# Mutating a nanobody against a bacterial DUF4258 domain protein

The nanobody covers a patch of a bacterial DUF4258 domain-containing protein where strands meet helices. The strands offer mostly aromatic and aliphatic side chains, while the helices mix charged residues with hydrophobic ones. All structures and binding changes described here are computed predictions, not measurements.

Target sequence: MSDVPGHLRASDAKKRIRCIQKDGWVLFSRHAEDEMRKDELSLRDVENVLRGGVVREPEWENGSWRYHVETSKIRVVIAFRDENTLVVVTAMRRNR

Starting nanobody: QVQLVESGGGLVQPGGSLRLSCAASGFTFGDEDMTWVRQAPGKGPEWIAVIYLSFIFENTDSTKGRFTISRDNAKNTLYLQMTSLKPEDTALYYCAKLNDELLELEYRGPGTQVTVSS

Residues are numbered sequentially along each chain, not by an antibody scheme. In the starting model, the binder's CDR2 loop lies against target Phe28 and its neighbours, and CDR1 reaches target Arg30. CDR3 stretches from Arg30 to the target's Arg81 and Val87. Each mutant is built on the current lead, the best design so far, and compared with it. All mutations are in the binder.

1. Phe55Ile and Phe57Tyr alter CDR2, where Phe55 rests against target Phe28, Met36 and Leu43, and Phe57 against Val26, Phe28 and Leu43. The predicted outcome is a looser binder than the current lead, so the starting design stays. The mutant cannot be placed on the target with confidence. Removing one ring and adding a hydroxyl to the other may spoil the hydrophobic fit, but their effects cannot be separated.

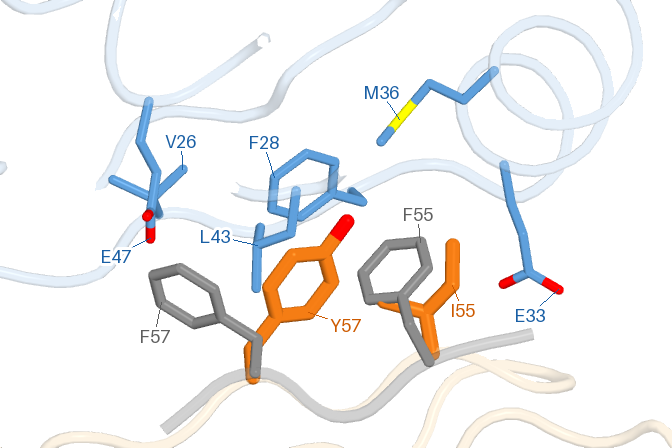
Phe55Ile and Phe57Tyr are laid onto the earlier pose, with old side chains in gray, new ones in orange, and target residues including Val26, Phe28, Met36 and Leu43 in blue. The close-ups each come from a single predicted structure, whose polar contacts are dashed; the discussion ignores those that don't recur across predictions.

2. Leu53Arg changes a CDR2 residue whose backbone hydrogen-bonds to target Glu33. With this mutation, the complex is expected to be about as stable as before, and the lead is unchanged. Arg53 forms salt bridges with target Glu33 and Asp34, but it also lies against Arg30 and near Arg37. Repulsion from those target arginines may offset the attraction.

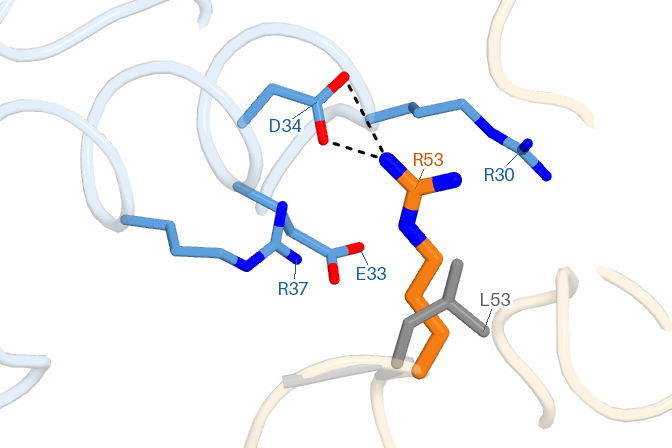
Leu53Arg is shown with target Arg30, Glu33, Asp34 and Arg37.

3. Asp100Ile replaces a CDR3 aspartate that leans on target Arg30. Grafting it onto the current lead loosens the predicted grip, and it is dropped. No reliable structure emerges, though a branched hydrocarbon is plausibly a poorer neighbour for arginine than a carboxylate is.

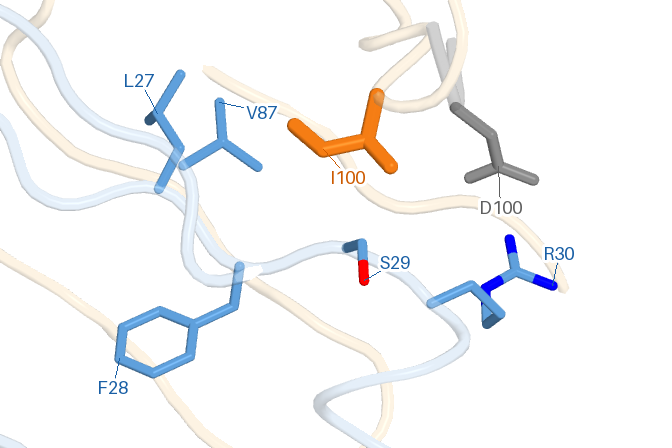
Asp100Ile is shown with target Leu27, Phe28, Ser29, Arg30 and Val87.

4. Phe55Gly removes the CDR2 ring that contacts target Phe28, Met36 and Leu43. Against the current lead, computed binding is weaker, so Phe55 stays. The mutant's position on the target is uncertain. Glycine probably leaves the hydrophobic patch uncovered and may also make the loop more flexible.

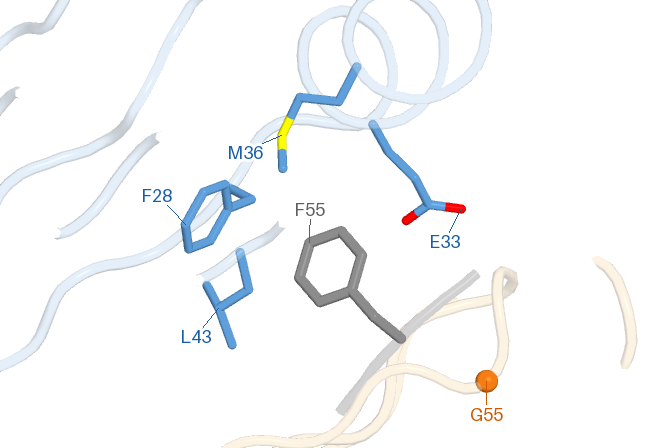
Phe55Gly is laid onto the earlier pose beside target Phe28, Glu33, Met36 and Leu43.

5. Asp31Asn neutralizes a CDR1 residue whose backbone hydrogen-bonds to target Arg30. The prediction puts this binder on par with the current lead, which is retained. Asn31 makes the same bond, as is reasonable for a contact that does not use the side chain.

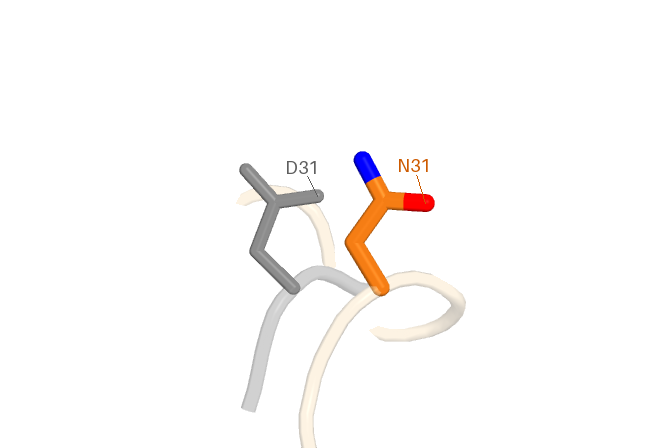
Asp31Asn is shown with no target residue near enough to draw.

6. Asp31Glu keeps the charge and lengthens the side chain at that same backbone contact with target Arg30. Assuming the binder acquires it, the modelled complex is about as stable as before, and Asp31 stays. The backbone bond again persists, suggesting that modest side-chain changes matter little here.

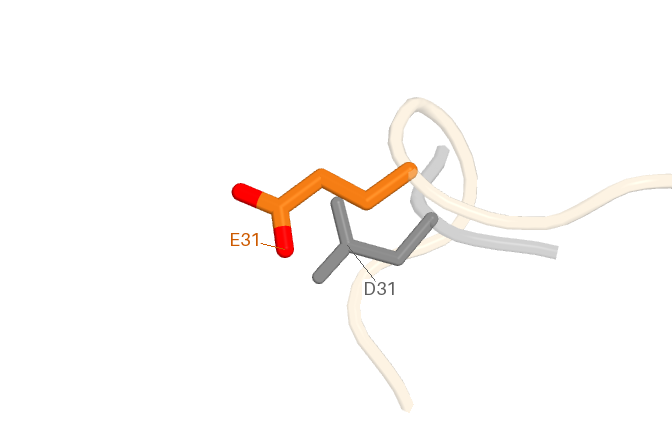
Asp31Glu is shown without target residues, as none lies close by.

7. Leu53Arg and Leu103Ala change CDR2 and CDR3 together. Leu53 bonds through its backbone to target Glu33. Leu103 touches target Leu27, Phe28, Ser29 and Val87, and its backbone bonds to Arg81. Grafting the pair onto the current lead improves its predicted grip, and this mutant becomes the lead. Arg53 forms salt bridges with target Glu33 and Asp34, while Ala103 keeps the Leu27 contact and the Arg81 bond. Binder Asp100 also gains a salt bridge and a backbone-to-backbone hydrogen bond with target Arg30. Since Leu53Arg alone makes little difference, Leu103Ala appears necessary for the gain, whether by itself or in cooperation with Arg53. The smaller side chain may let CDR3 settle against Arg30.

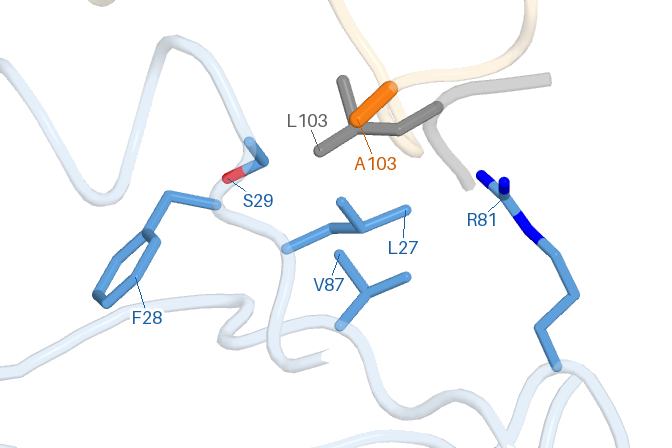
Leu103Ala is shown with target Leu27, Phe28, Ser29, Arg81 and Val87.

8. Asp100Ile is applied to the new lead, where Asp100 meets target Arg30 through packing, a salt bridge and a backbone hydrogen bond. Compared with the current lead, predicted binding is far weaker, and the aspartate stays. There is no dependable model of the new contacts, but isoleucine cannot form the salt bridge, which may explain why the penalty is larger than in mutant 3.

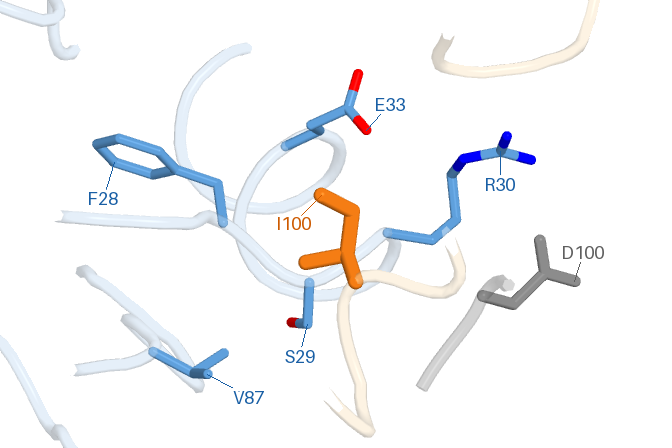
Asp100Ile is laid onto the earlier pose near target Phe28, Ser29, Arg30, Glu33 and Val87.

9. Tyr52Leu replaces a CDR2 tyrosine that lies against target Phe28 and Glu33 and hydrogen-bonds to the Phe28 backbone. The computed result is a looser binder than the current lead, so the mutation is set aside. Its binding geometry is unresolved. A likely cost is the hydrogen bond, which leucine's side chain cannot make.

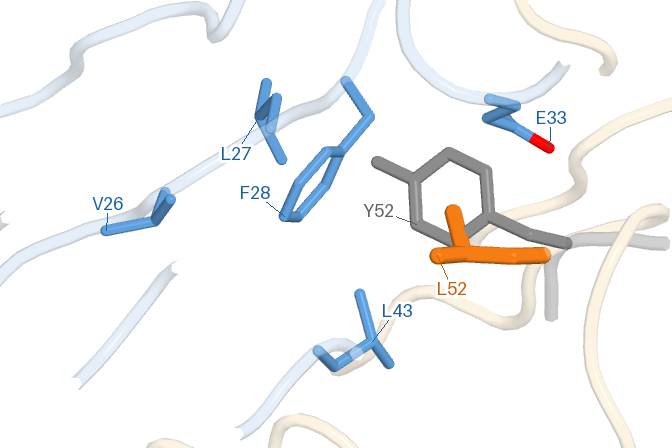
Tyr52Leu is shown with target Val26, Leu27, Phe28, Glu33 and Leu43.

10. Leu102Asp changes a CDR3 leucine that touches target Val87 and bonds through its backbone to Arg81. With this mutation, the complex is predicted to be more stable, and the mutant becomes the lead. Asp102 keeps the backbone bond and gives up the Val87 contact, while binder Glu104 now rests against target Arg81. Extra negative charge near that arginine may help, but no new salt bridge appears, so the contacts explain the gain only partly.

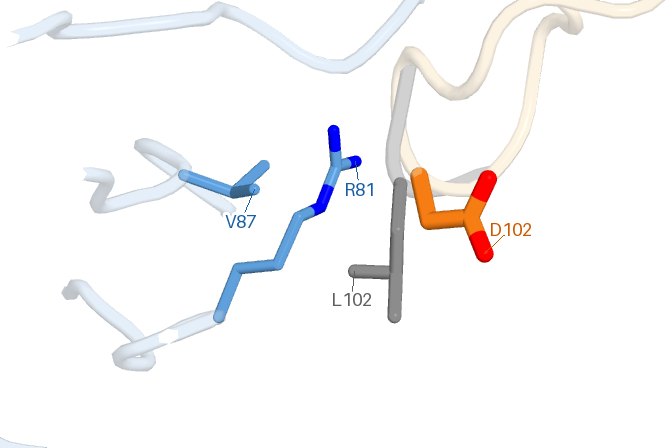
Leu102Asp is shown with target Arg81 and Val87.

11. Asp100Ile is now tried with Asp102 nearby, while Asp100 still holds target Arg30 by packing, a salt bridge and a backbone bond. Adding it to the current lead greatly loosens the modelled grip, so it is not kept. The mutant has no trustworthy placement, but the result suggests that the acid at 102 cannot stand in for the one at 100.

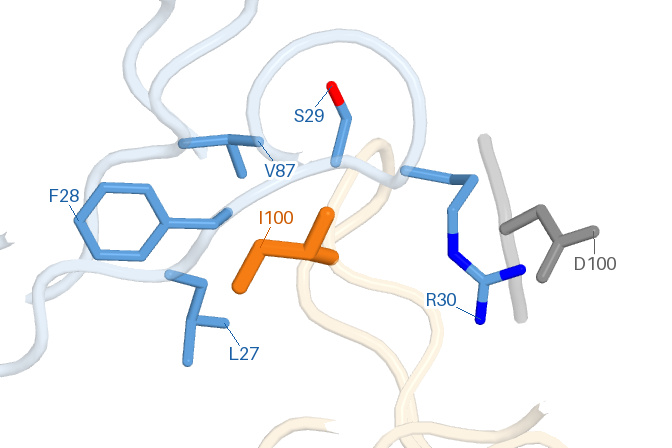
Asp100Ile is laid onto the earlier pose beside target Leu27, Phe28, Ser29, Arg30 and Val87.

12. Phe55Tyr adds a hydroxyl to the CDR2 ring that sits among target Phe28, Met36 and Leu43. Relative to the current lead, expected binding is far weaker, and Phe55 remains. The new contacts cannot be assigned with confidence. The hydroxyl may crowd the site, or be stripped of water without finding a hydrogen-bond partner.

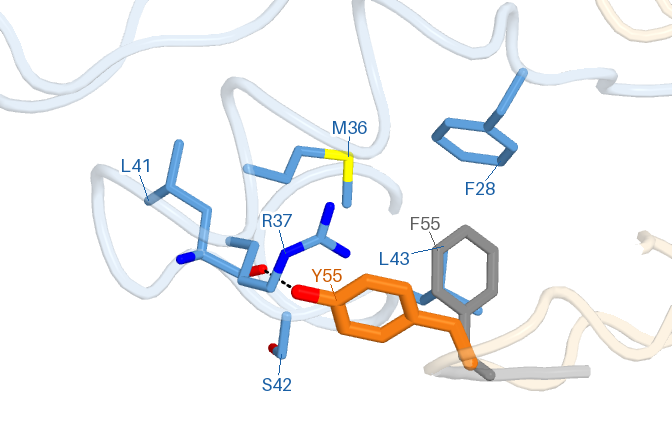
Phe55Tyr is shown with target residues including Phe28, Met36, Arg37 and Leu43.

13. Tyr52Arg and Asn59Asp put charges into CDR2. Tyr52 contacts target Phe28 and Glu33 and bonds to the Phe28 backbone, while Asn59 bonds to the backbone of target Gly24. The prediction is a far looser binder than the current lead, and neither mutation is kept. No convincing complex emerges. Arg52 might be repelled by target Arg30, and Asp59 lacks asparagine's side-chain hydrogen-bond donor, but either or both could be responsible.

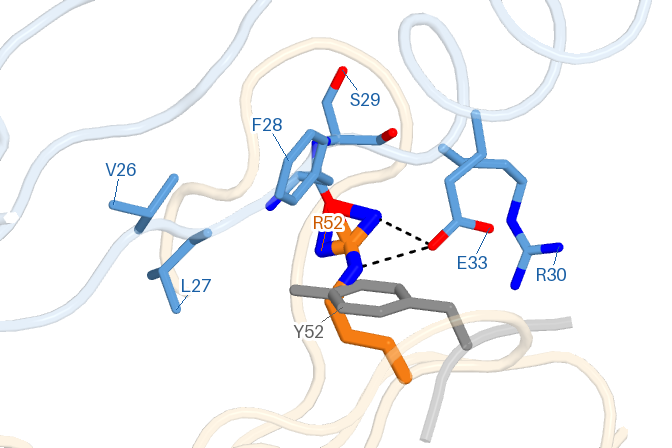
Tyr52Arg is shown with target residues including Leu27, Phe28, Arg30 and Glu33.

14. Tyr52Gln puts an amide in place of the ring that touches target Phe28 and Glu33 and bonds to the Phe28 backbone. Assuming the binder acquires it, the computed complex is far more stable, and this mutant becomes the lead. Gln52 preserves the hydrogen bond and fits against target Leu27 and Phe28. Binder Ser54 gains hydrogen bonds to target Glu33, and binder Val50 reaches Leu27. In exchange, binder Trp47 leaves target Leu27, Phe57 leaves target Val26, and Arg53 loses its backbone bond to Glu33. A slimmer, neutral donor probably keeps the bond that leucine cannot make while letting CDR2 seat better.

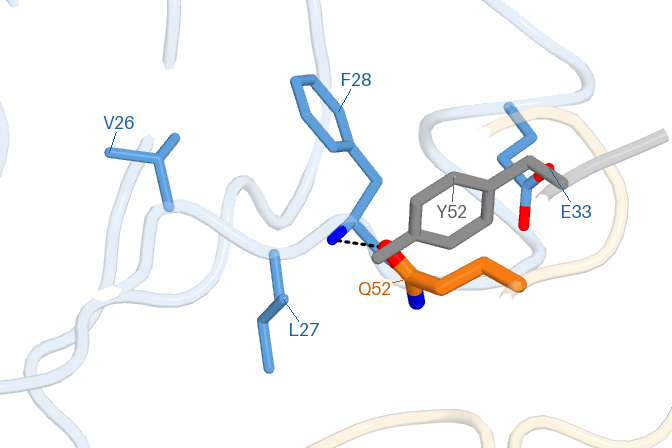
Tyr52Gln is shown with target Val26, Leu27, Phe28 and Glu33.

15. Phe57Ile and Asp100Gly alter CDR2 and CDR3. Phe57 now covers target Trp25, Leu27, Phe28 and Leu43, and Asp100 pairs with target Arg30. Grafting both onto the current lead loosens its predicted grip, so the lead stands. Ile57 keeps the strand contacts but misses Leu43, and Gly100 retains only the backbone bond to Arg30. Either loss could outweigh the contacts gained elsewhere, such as a bond from binder Arg53 to the Arg30 backbone.

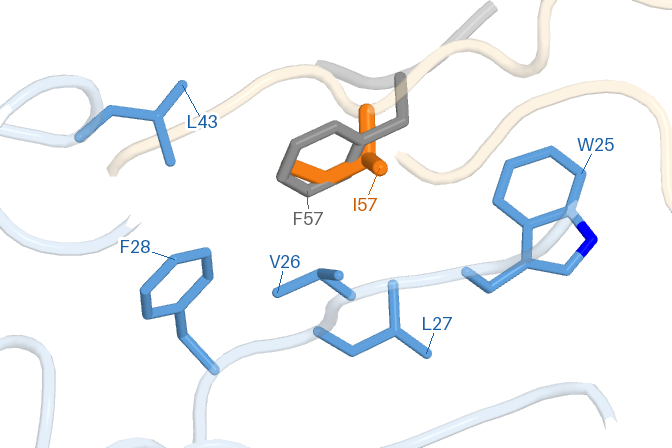
Phe57Ile is shown with target Trp25, Val26, Leu27, Phe28 and Leu43.

16. Arg53Gly removes the CDR2 side chain that lies along target Arg30 and Glu33 and forms salt bridges with Glu33 and Asp34. Versus the current lead, modelled binding is far weaker, and Arg53 stays. Gly53 only grazes Glu33, and binder Ser54 loses its hydrogen bonds to that residue. Although arginine offers no clear advantage over leucine in mutant 2, here it seems to supply both charge pairing and support for the loop. Glycine's flexibility may add to the cost.

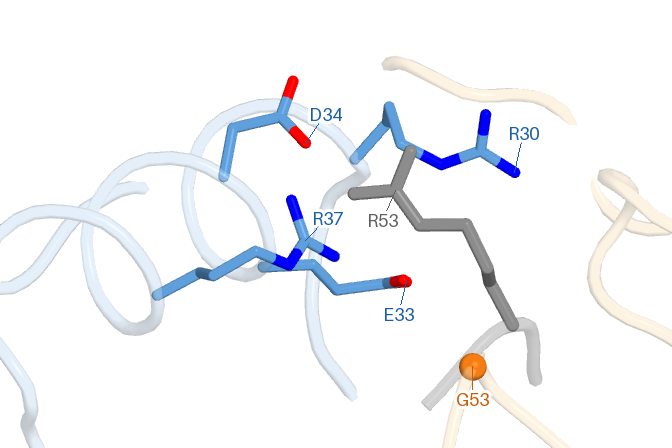
Arg53Gly is shown with target Arg30, Glu33, Asp34 and Arg37.

17. Asp100Ser and Glu101Tyr replace neighbouring CDR3 acids. Asp100 forms a salt bridge with target Arg30, while Glu101 only brushes target Ser29 and Val87. The predicted outcome is a far looser binder than the current lead, which is kept. Ser100 still touches Arg30 and makes backbone bonds with it and with target His31. Tyr101 rests on His31 and bonds through its backbone to Ser29. These additions apparently fail to repay the lost salt bridge and negative charge, though neither mutation is tested alone.

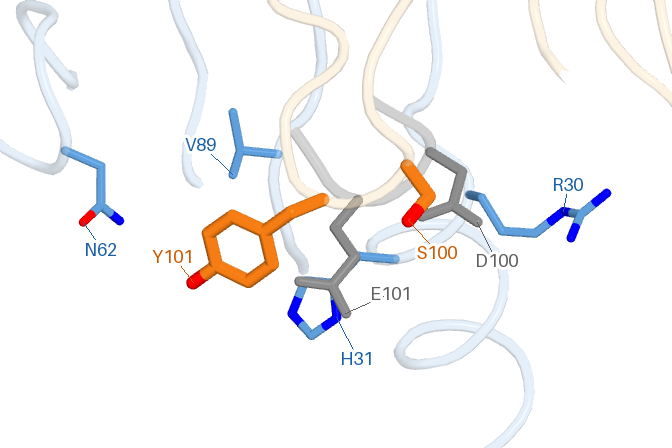
Asp100Ser and Glu101Tyr are shown with the old binder laid onto the new pose, near target Arg30, His31, Asn62 and Val89.

The best design overall is mutant 14, which carries Tyr52Gln, Leu53Arg, Leu102Asp and Leu103Ala. It is predicted to bind far better than the starting nanobody, and its interface is modelled with confidence.

Final nanobody: QVQLVESGGGLVQPGGSLRLSCAASGFTFGDEDMTWVRQAPGKGPEWIAVIQRSFIFENTDSTKGRFTISRDNAKNTLYLQMTSLKPEDTALYYCAKLNDEDAELEYRGPGTQVTVSS

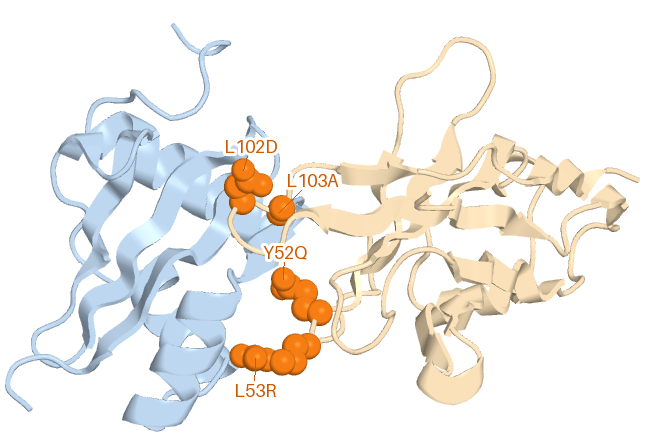
The whole final complex is shown with the target in pale blue, the binder in pale orange, and the side chains that differ from the start as orange spheres.

The predictions favor a binder that covers the hydrophobic surface around target Phe28 and matches the charges on the adjoining helix. In CDR2, that means phenylalanine at 55 and probably at 57, although 57 is only ever changed alongside another position. Position 52 does best with glutamine, a slim, neutral donor to the Phe28 backbone. Along the helix, binder Arg53 pairs with target Glu33 and Asp34, with Ser54 bonding to Glu33 beside it, while binder Asp100 pairs with target Arg30. Near target Arg81, aspartate at binder position 102 and alanine at 103, the latter tested with Arg53, are preferred to leucines. Position 31 accepts aspartate, asparagine or glutamate about equally.

The changes to avoid, by the same predictions, are removing or hydroxylating the ring at 55, placing leucine at 52 or glycine at 53, and giving up the carboxylate at 100.